# Mutating an antibody Fv against NinG

The target was the bacterial protein NinG: MNSTIIRKKRKLDCGCYDYAFSKNLCKAHATIKSTQKRVEKHEEQEESESIQNLISDLDFVFSHYIRNKYADDKGFVECYTCSKKAPIAEMSNGHYTSRSNYGLRFMEDNCRVQCYACNSKHETDITPFKIALEKEKQGITEWLETQARQVYKPTREELKQLLAEYRYKLNDVKKKFKK

The starting Fv, with its heavy chain (HC) and light chain (LC) each numbered sequentially: VH: EVQLQESGPSLVKPSQTLSLTCSVTGDSVRDGSWSWIRKFPGNKLEYMGYIQDDGSTYYHPSLKSRISITRDTSKNQYYLQLNSVTTEDTATYYCASRKNYVWGAGTTVTVSS VL: DIVLTQSPATLSVTPGDSVSLSCRASQSIDKYLHWYQQKSHESPRLLIKYTNELLSGIPSRFSGSGSGTDFTLSINSVETEDFGMYFCQQFDDSPPTFGGGTKLEIK

Backbone model:
Amino acid sequence: MNSTIIRKKRKLDCGCYDYAFSKNLCKAHATIKSTQKRVEKHEEQEESESIQNLISDLDFVFSHYIRNKYADDKGFVECYTCSKKAPIAEMSNGHYTSRSNYGLRFMEDNCRVQCYACNSKHETDITPFKIALEKEKQGITEWLETQARQVYKPTREELKQLLAEYRYKLNDVKKKFKK
Amino acid sequence: EVQLQESGPSLVKPSQTLSLTCSVTGDSVRDGSWSWIRKFPGNKLEYMGYIQDDGSTYYHPSLKSRISITRDTSKNQYYLQLNSVTTEDTATYYCASRKNYVWGAGTTVTVSS
Amino acid sequence: DIVLTQSPATLSVTPGDSVSLSCRASQSIDKYLHWYQQKSHESPRLLIKYTNELLSGIPSRFSGSGSGTDFTLSINSVETEDFGMYFCQQFDDSPPTFGGGTKLEIK
Repeated sequence: MNSTIIRKKRKLDCGCYDYAFSKNLCKAHATIKSTQKRVEKHEEQEESESIQNLISDLDFVFSHYIRNKYADDKGFVECYTCSKKAPIAEMSNGHYTSRSNYGLRFMEDNCRVQCYACNSKHETDITPFKIALEKEKQGITEWLETQARQVYKPTREELKQLLAEYRYKLNDVKKKFKK
Repeated sequence: EVQLQESGPSLVKPSQTLSLTCSVTGDSVRDGSWSWIRKFPGNKLEYMGYIQDDGSTYYHPSLKSRISITRDTSKNQYYLQLNSVTTEDTATYYCASRKNYVWGAGTTVTVSS
Repeated sequence: DIVLTQSPATLSVTPGDSVSLSCRASQSIDKYLHWYQQKSHESPRLLIKYTNELLSGIPSRFSGSGSGTDFTLSINSVETEDFGMYFCQQFDDSPPTFGGGTKLEIK
């Protein structure tokens, strides 16, 4: 006898009376389930990538809006936390609360222009940003911190609407340079 | 754990374009700033530039006319292109994450006839 | 550009010695200075950020001090694994710049 293992047909979870192929299914139903699982996984990946592409586009437009909004008519802007002046292209969109918080990532009150050094410093010390925000608008940092505790997940349609809004706003603020 | 890995040619002829890829795992190139830094023979380090989370770039003034840093967020990669290279561009090239303070292993590029 | 001048260029010591490496900036950079270590055939490793903040996993024998224009990396009781190149890097102003390095070698 060349084998000590003998397979028998039995009633499987798919309702068939057959040899078990995978997860107590016959070959035909195991194949269907595997195919369906692969299709579902692919569709989830495509939707996620589409949302991520919209977020990337909005990051670009929103950052340029913030930097242009706070710039003078010569295209120079001050760092919010150290007052260094530089062209818009050399500056960053600094976030008071983490960029991972989508409820605040594209919120104008959460964002100010920062130079490279100050933006880097935020990873370990938010205090200068907090002080500057509180000087501008008392109570704003407590409000932002409260909003940051809320879970928010934007839809594709909300992102498209924000993108259209900020494209318009960016074009509008750039009109000051055409004089 | 964030990891960066440089890839590209080890030998480039003068006047050609140097093209390098940085492959990133453990974080997204959509977030934070992603840098290129090079080390010349003699241990001189030069910060070449970076690409920010919003896709905008900063370049060292001496390189601005011939450098390009780009990214492909779907592949989680970012790239260095340096045009019109000379033997003075011979160096070890590193990609680096500003947010995580992590550097790649480096790739040595020689510019020679 | 902000010039960082490191001294000495080479420092020869015996394991167990305590050493100090100097980094001087051409203008005030406040506390915005990093210290890196690079051993042969390795990528740079960040030791200390913001002048004196030791990274997780770095031995406590490393410390940093200074402000403004004068900065020091100290190694208390050098170990054989500490030999290599040390670089300072400022990020107060663009472009970020590096010092020329100090080679720490066995006597």

All structures and binding effects here are computed estimates that would need testing in the lab.

## 1. HC S56R

HC S56R was predicted to be very harmful relative to the starting design. The small CDR-H2 serine had sat at the edge of NinG's H64 and R67, and the mutant could not be placed reliably on the target. Arginine probably brought too much bulk and positive charge next to R67.

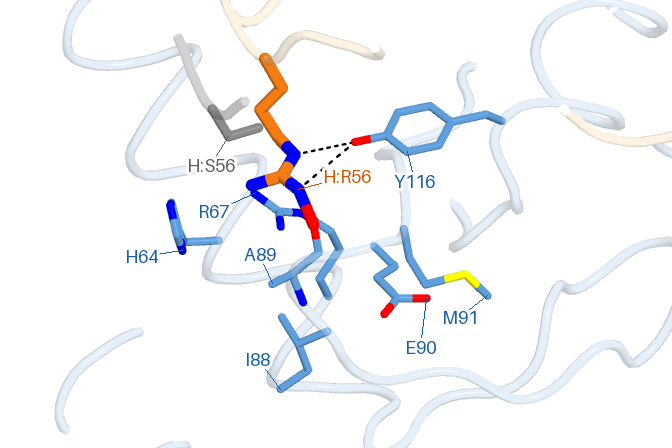
HC S56R near NinG's H64 and R67, with the old side chain in gray, the new one in orange and target residues in blue. Dashes in these pictures mark polar contacts in a single prediction; the discussion ignores those that don't recur across predictions.

## 2. LC S94G

LC S94G was inferior by the score. In CDR-L3, the serine had only grazed NinG's Y116, and the glycine mutant's binding mode was uncertain. Removing the side chain may have cost that small contact and loosened the loop.

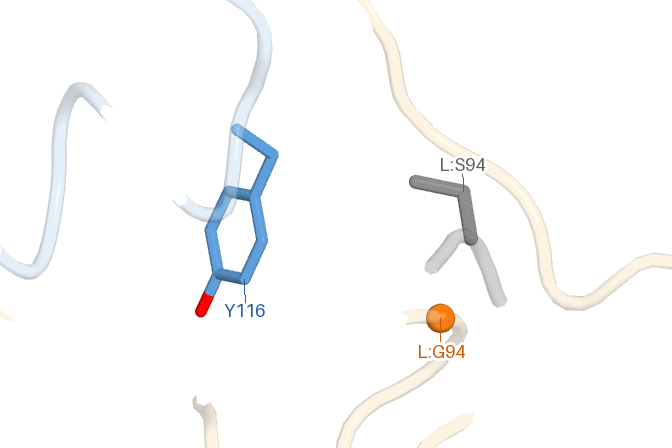
LC S94G beside NinG's Y116.

## 3. HC D54E

The prediction for HC D54E was strongly harmful. This CDR-H2 aspartate had lain against D59 and S63 on a NinG helix, hydrogen bonding to S63 and forming a salt bridge with R67. Glutamate kept the charge but gave no dependable complex, suggesting that one extra methylene pushed the carboxylate out of register.

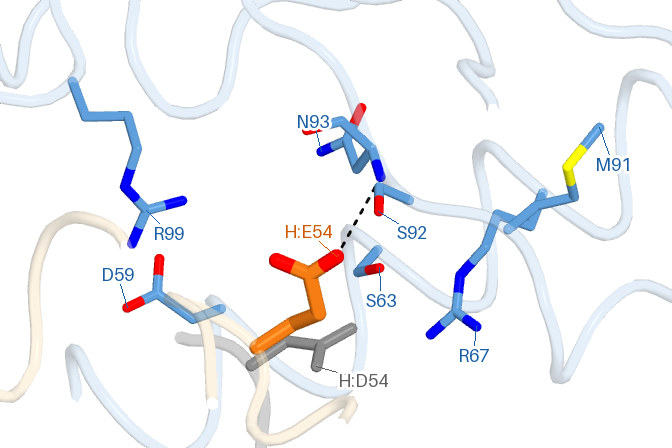
HC D54E with NinG's D59, S63 and R67.

## 4. HC K99S

By the score, HC K99S was inferior to the current lead, still the starting design. The CDR-H3 lysine had just reached NinG's E123, and the serine mutant's placement was unclear. Even that light contact may have supplied useful charge attraction, which a short, neutral side chain could not replace.

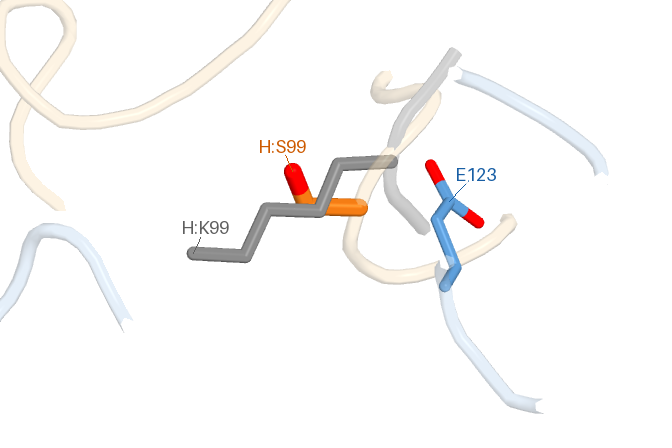
HC K99S near NinG's E123.

## 5. HC D53A

HC D53A was predicted to be harmless, with no clear gain, and was not kept. The CDR-H2 aspartate had rested against NinG's R99 in a salt bridge, whereas alanine merely brushed R99 and D59. Elsewhere, HC Y47 gained a hydrogen bond to the target's Y116. The salt bridge seemed dispensable, perhaps because HC D31 also paired with R99 in the starting design.

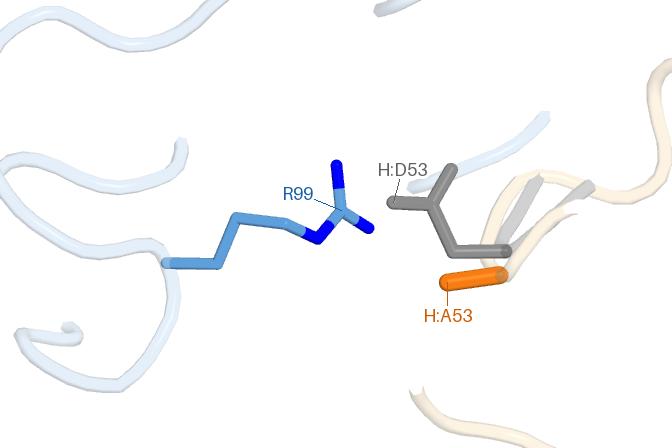
HC D53A beside NinG's R99.

## 6. HC D54L

HC D54L proved far inferior by the score. Leucine resembles aspartate in shape, but it cannot hydrogen bond to NinG's S63 or pair with R67, and no convincing complex emerged. Together with the glutamate mutant, this suggested that the position needed both a negative charge and a short reach.

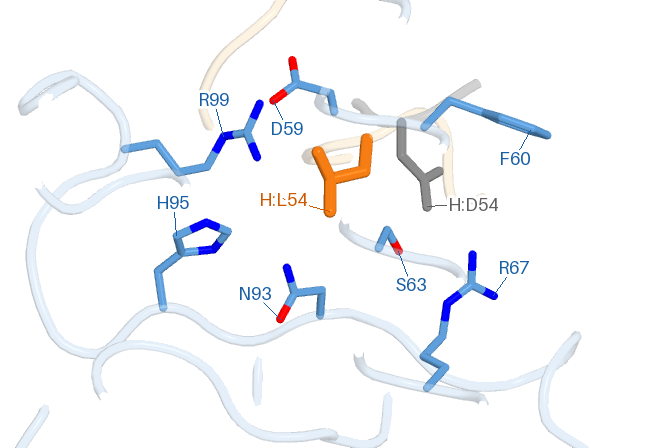
HC D54L among NinG's D59, F60, S63 and R67.

## 7. LC D92T

For LC D92T, the predicted effect was harmful. The CDR-L3 aspartate had made a backbone hydrogen bond with NinG's K84, which threonine could in principle retain, so that contact did not explain the result. The mutant's position was unresolved, but losing a negative charge near the lysine may have mattered.

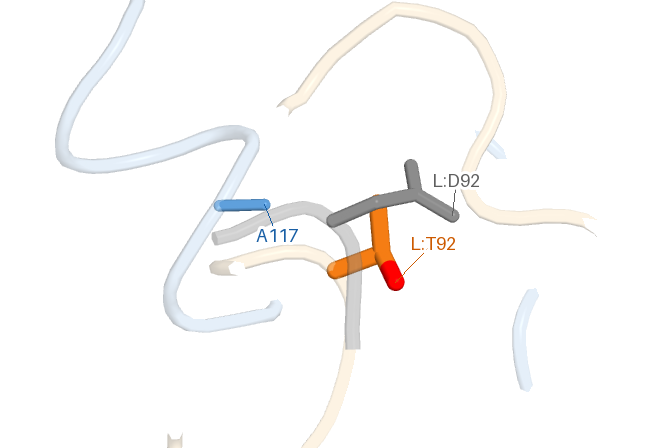
LC D92T near NinG's A117.

## 8. LC P96T

LC P96T came out inferior by the score. The CDR-L3 proline had pressed against NinG's Y116, and the threonine mutant had no well-defined binding mode. Proline both stiffens a loop and offers a nonpolar face to aromatic rings, and either property could have been missed.

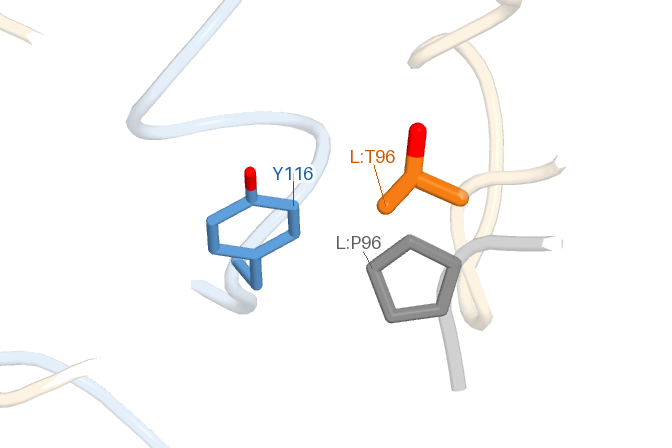
LC P96T beside NinG's Y116.

## 9. HC Q52I

HC Q52I was predicted to do substantial harm. The CDR-H2 glutamine had nestled against NinG's S92, hydrogen bonding to it and to the backbone of M91. Isoleucine's hydrocarbon side chain can make neither bond, a likely reason why the mutant could not be positioned with confidence.

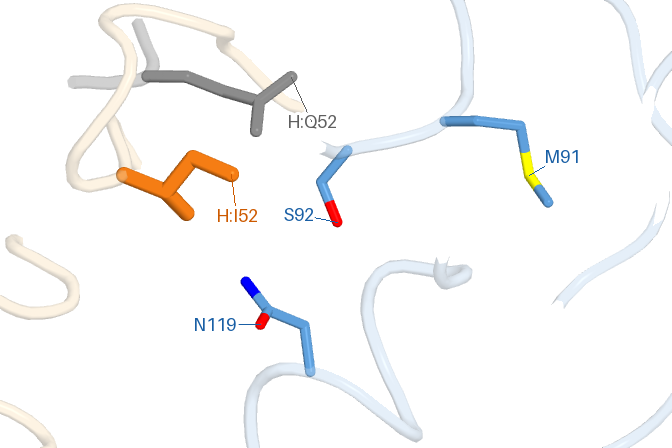
HC Q52I with NinG's M91, S92 and N119.

## 10. HC Q52T

The score put HC Q52T far below the current lead, and its placement was also unreliable. Threonine offers a hydroxyl, but is probably too short to reproduce glutamine's bonds to NinG's M91 and S92. Both replacements at this position also branch close to the backbone, so a long, flexible amide appeared to fit best.

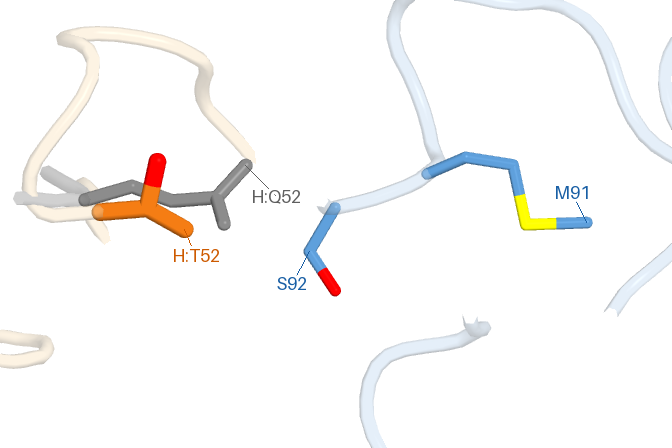
HC Q52T with NinG's M91 and S92.

## 11. LC S94L

LC S94L was far superior by the score and became the current lead. Where serine had skimmed NinG's Y116, leucine packed against both Y116 and E90. HC Y58 also settled against the target's E90, HC R98 against S120, and LC D92 gained a salt bridge with K84, while HC D31 lost its bridge to R105.

Leucine probably filled spare room with nonpolar surface. That reading also fitted the glycine mutant, which had taken material away from the same spot.

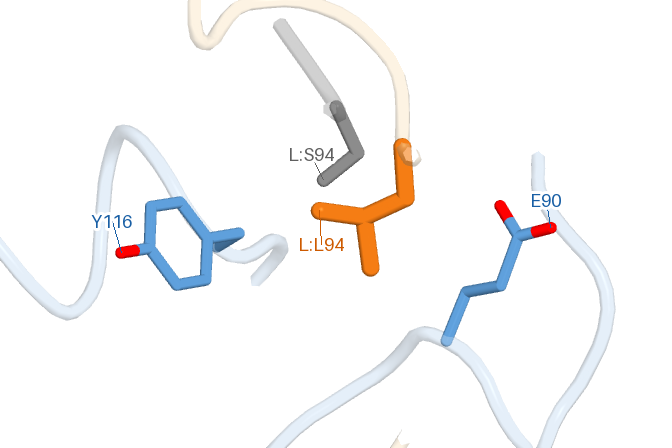
LC S94L next to NinG's E90 and Y116.

## 12. HC D53F

HC D53F left the score about level, so the LC S94L design remained the current lead. Phenylalanine traded the salt bridge with NinG's R99 for packing against D59, H95 and R99. HC R30 gained a backbone hydrogen bond to the target's R105, and HC R98 a hydrogen bond to N119. With both alanine and phenylalanine tolerated, the position seemed undemanding, and the added contacts brought no clear benefit.

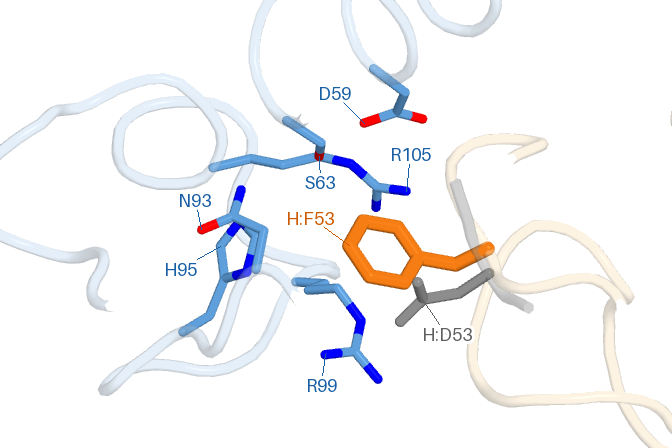
HC D53F among NinG's D59, H95 and R99.

## 13. LC D93S

LC D93S was predicted to be helpful and joined LC S94L in the current lead. The CDR-L3 aspartate had formed a salt bridge with NinG's K84, which serine hardly reached. Elsewhere, a backbone hydrogen bond formed between HC R30 and the target's R99.

The contacts did not readily explain the gain. Since LC D92 already paired with K84, a second carboxylate may have added more repulsion and desolvation cost than attraction.

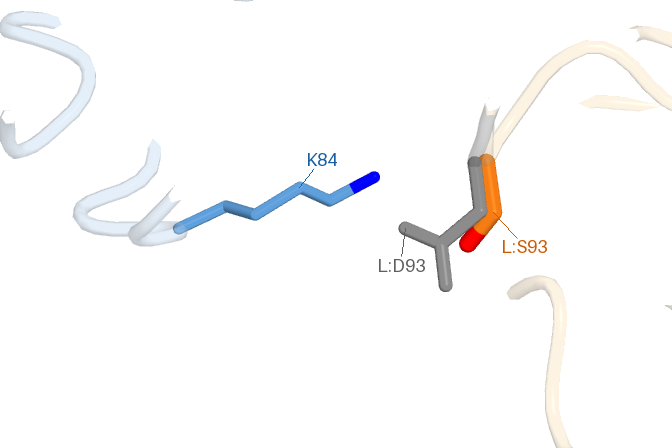
LC D93S near NinG's K84.

## 14. HC S33H

By the score, HC S33H was superior, and it was added to the current lead. The CDR-H1 serine had made no consistent contact with NinG, but histidine packed against Y116. HC R98 gave up a hydrogen bond to the target's S120, gained one to the Y116 backbone and leaned on N119, while LC Y50 hydrogen bonded to S120. The histidine ring likely helped by enclosing more of Y116.

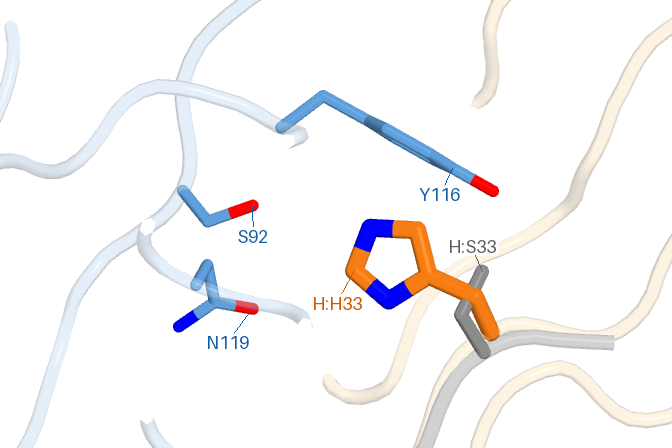
HC S33H with NinG's S92, Y116 and N119.

## 15. HC Y50V

HC Y50V was predicted to be severely harmful and was dropped. Valine still touched NinG's Y116, as the CDR-H2 tyrosine had, but the Fv shifted on the target. HC Q52 and HC Y58 now packed against Y116, and HC Y47 hydrogen bonded to it. In exchange, HC Q52 lost its bond to the M91 backbone, HC R30 its backbone bond to R99, and HC Y58 its contact with E90. The large ring had probably held the Fv in an orientation that suited those interactions.

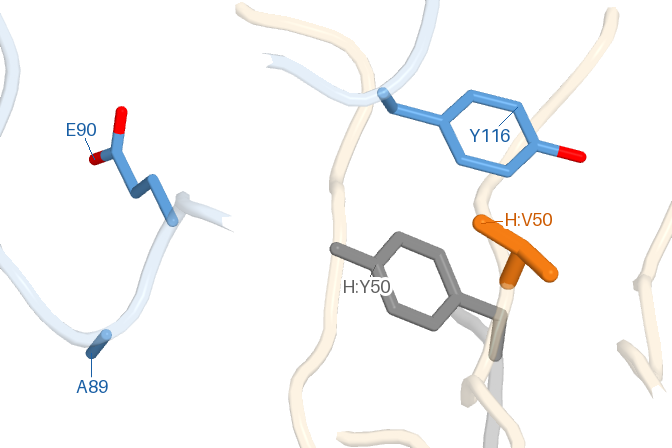
HC Y50V with NinG's A89, E90 and Y116.

## What NinG wanted from a binder

The best design combined LC S94L, LC D93S and HC S33H. It was far superior to the start by the score, and its interface was modelled with confidence.

Its sequence was: VH: EVQLQESGPSLVKPSQTLSLTCSVTGDSVRDGHWSWIRKFPGNKLEYMGYIQDDGSTYYHPSLKSRISITRDTSKNQYYLQLNSVTTEDTATYYCASRKNYVWGAGTTVTVSS VL: DIVLTQSPATLSVTPGDSVSLSCRASQSIDKYLHWYQQKSHESPRLLIKYTNELLSGIPSRFSGSGSGTDFTLSINSVETEDFGMYFCQQFDSLPPTFGGGTKLEIK

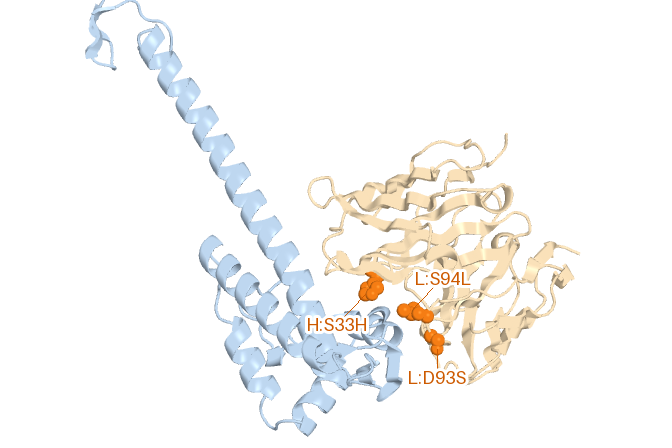
The final complex, with NinG in pale blue, the Fv in pale orange and the side chains that differ from the start as orange spheres.

The predictions favored close packing around NinG's Y116, supplied by HC H33, Y50 and R98 and by LC F91 and L94. Leucine at LC 94, which also reached the target's E90, gave the largest gain. The preferred design also had a large aromatic ring at HC 50 and proline at LC 96.

The polar sites favored an exact fit: glutamine at HC 52 for NinG's M91 and S92, and aspartate at HC 54 for S63 and R67. Serine at HC 56, which hydrogen bonded to R67 in the final model, was much preferred to arginine. The predictions also favored lysine at HC 99 near the target's E123, and aspartate at LC 92 with a neutral serine at LC 93 near K84. HC 53 tolerated both small and large side chains.

The changes to avoid, on these predictions, were shrinking side chains around NinG's Y116, placing a bulky positive residue beside its R67, and altering the length or polarity of HC Q52 or HC D54.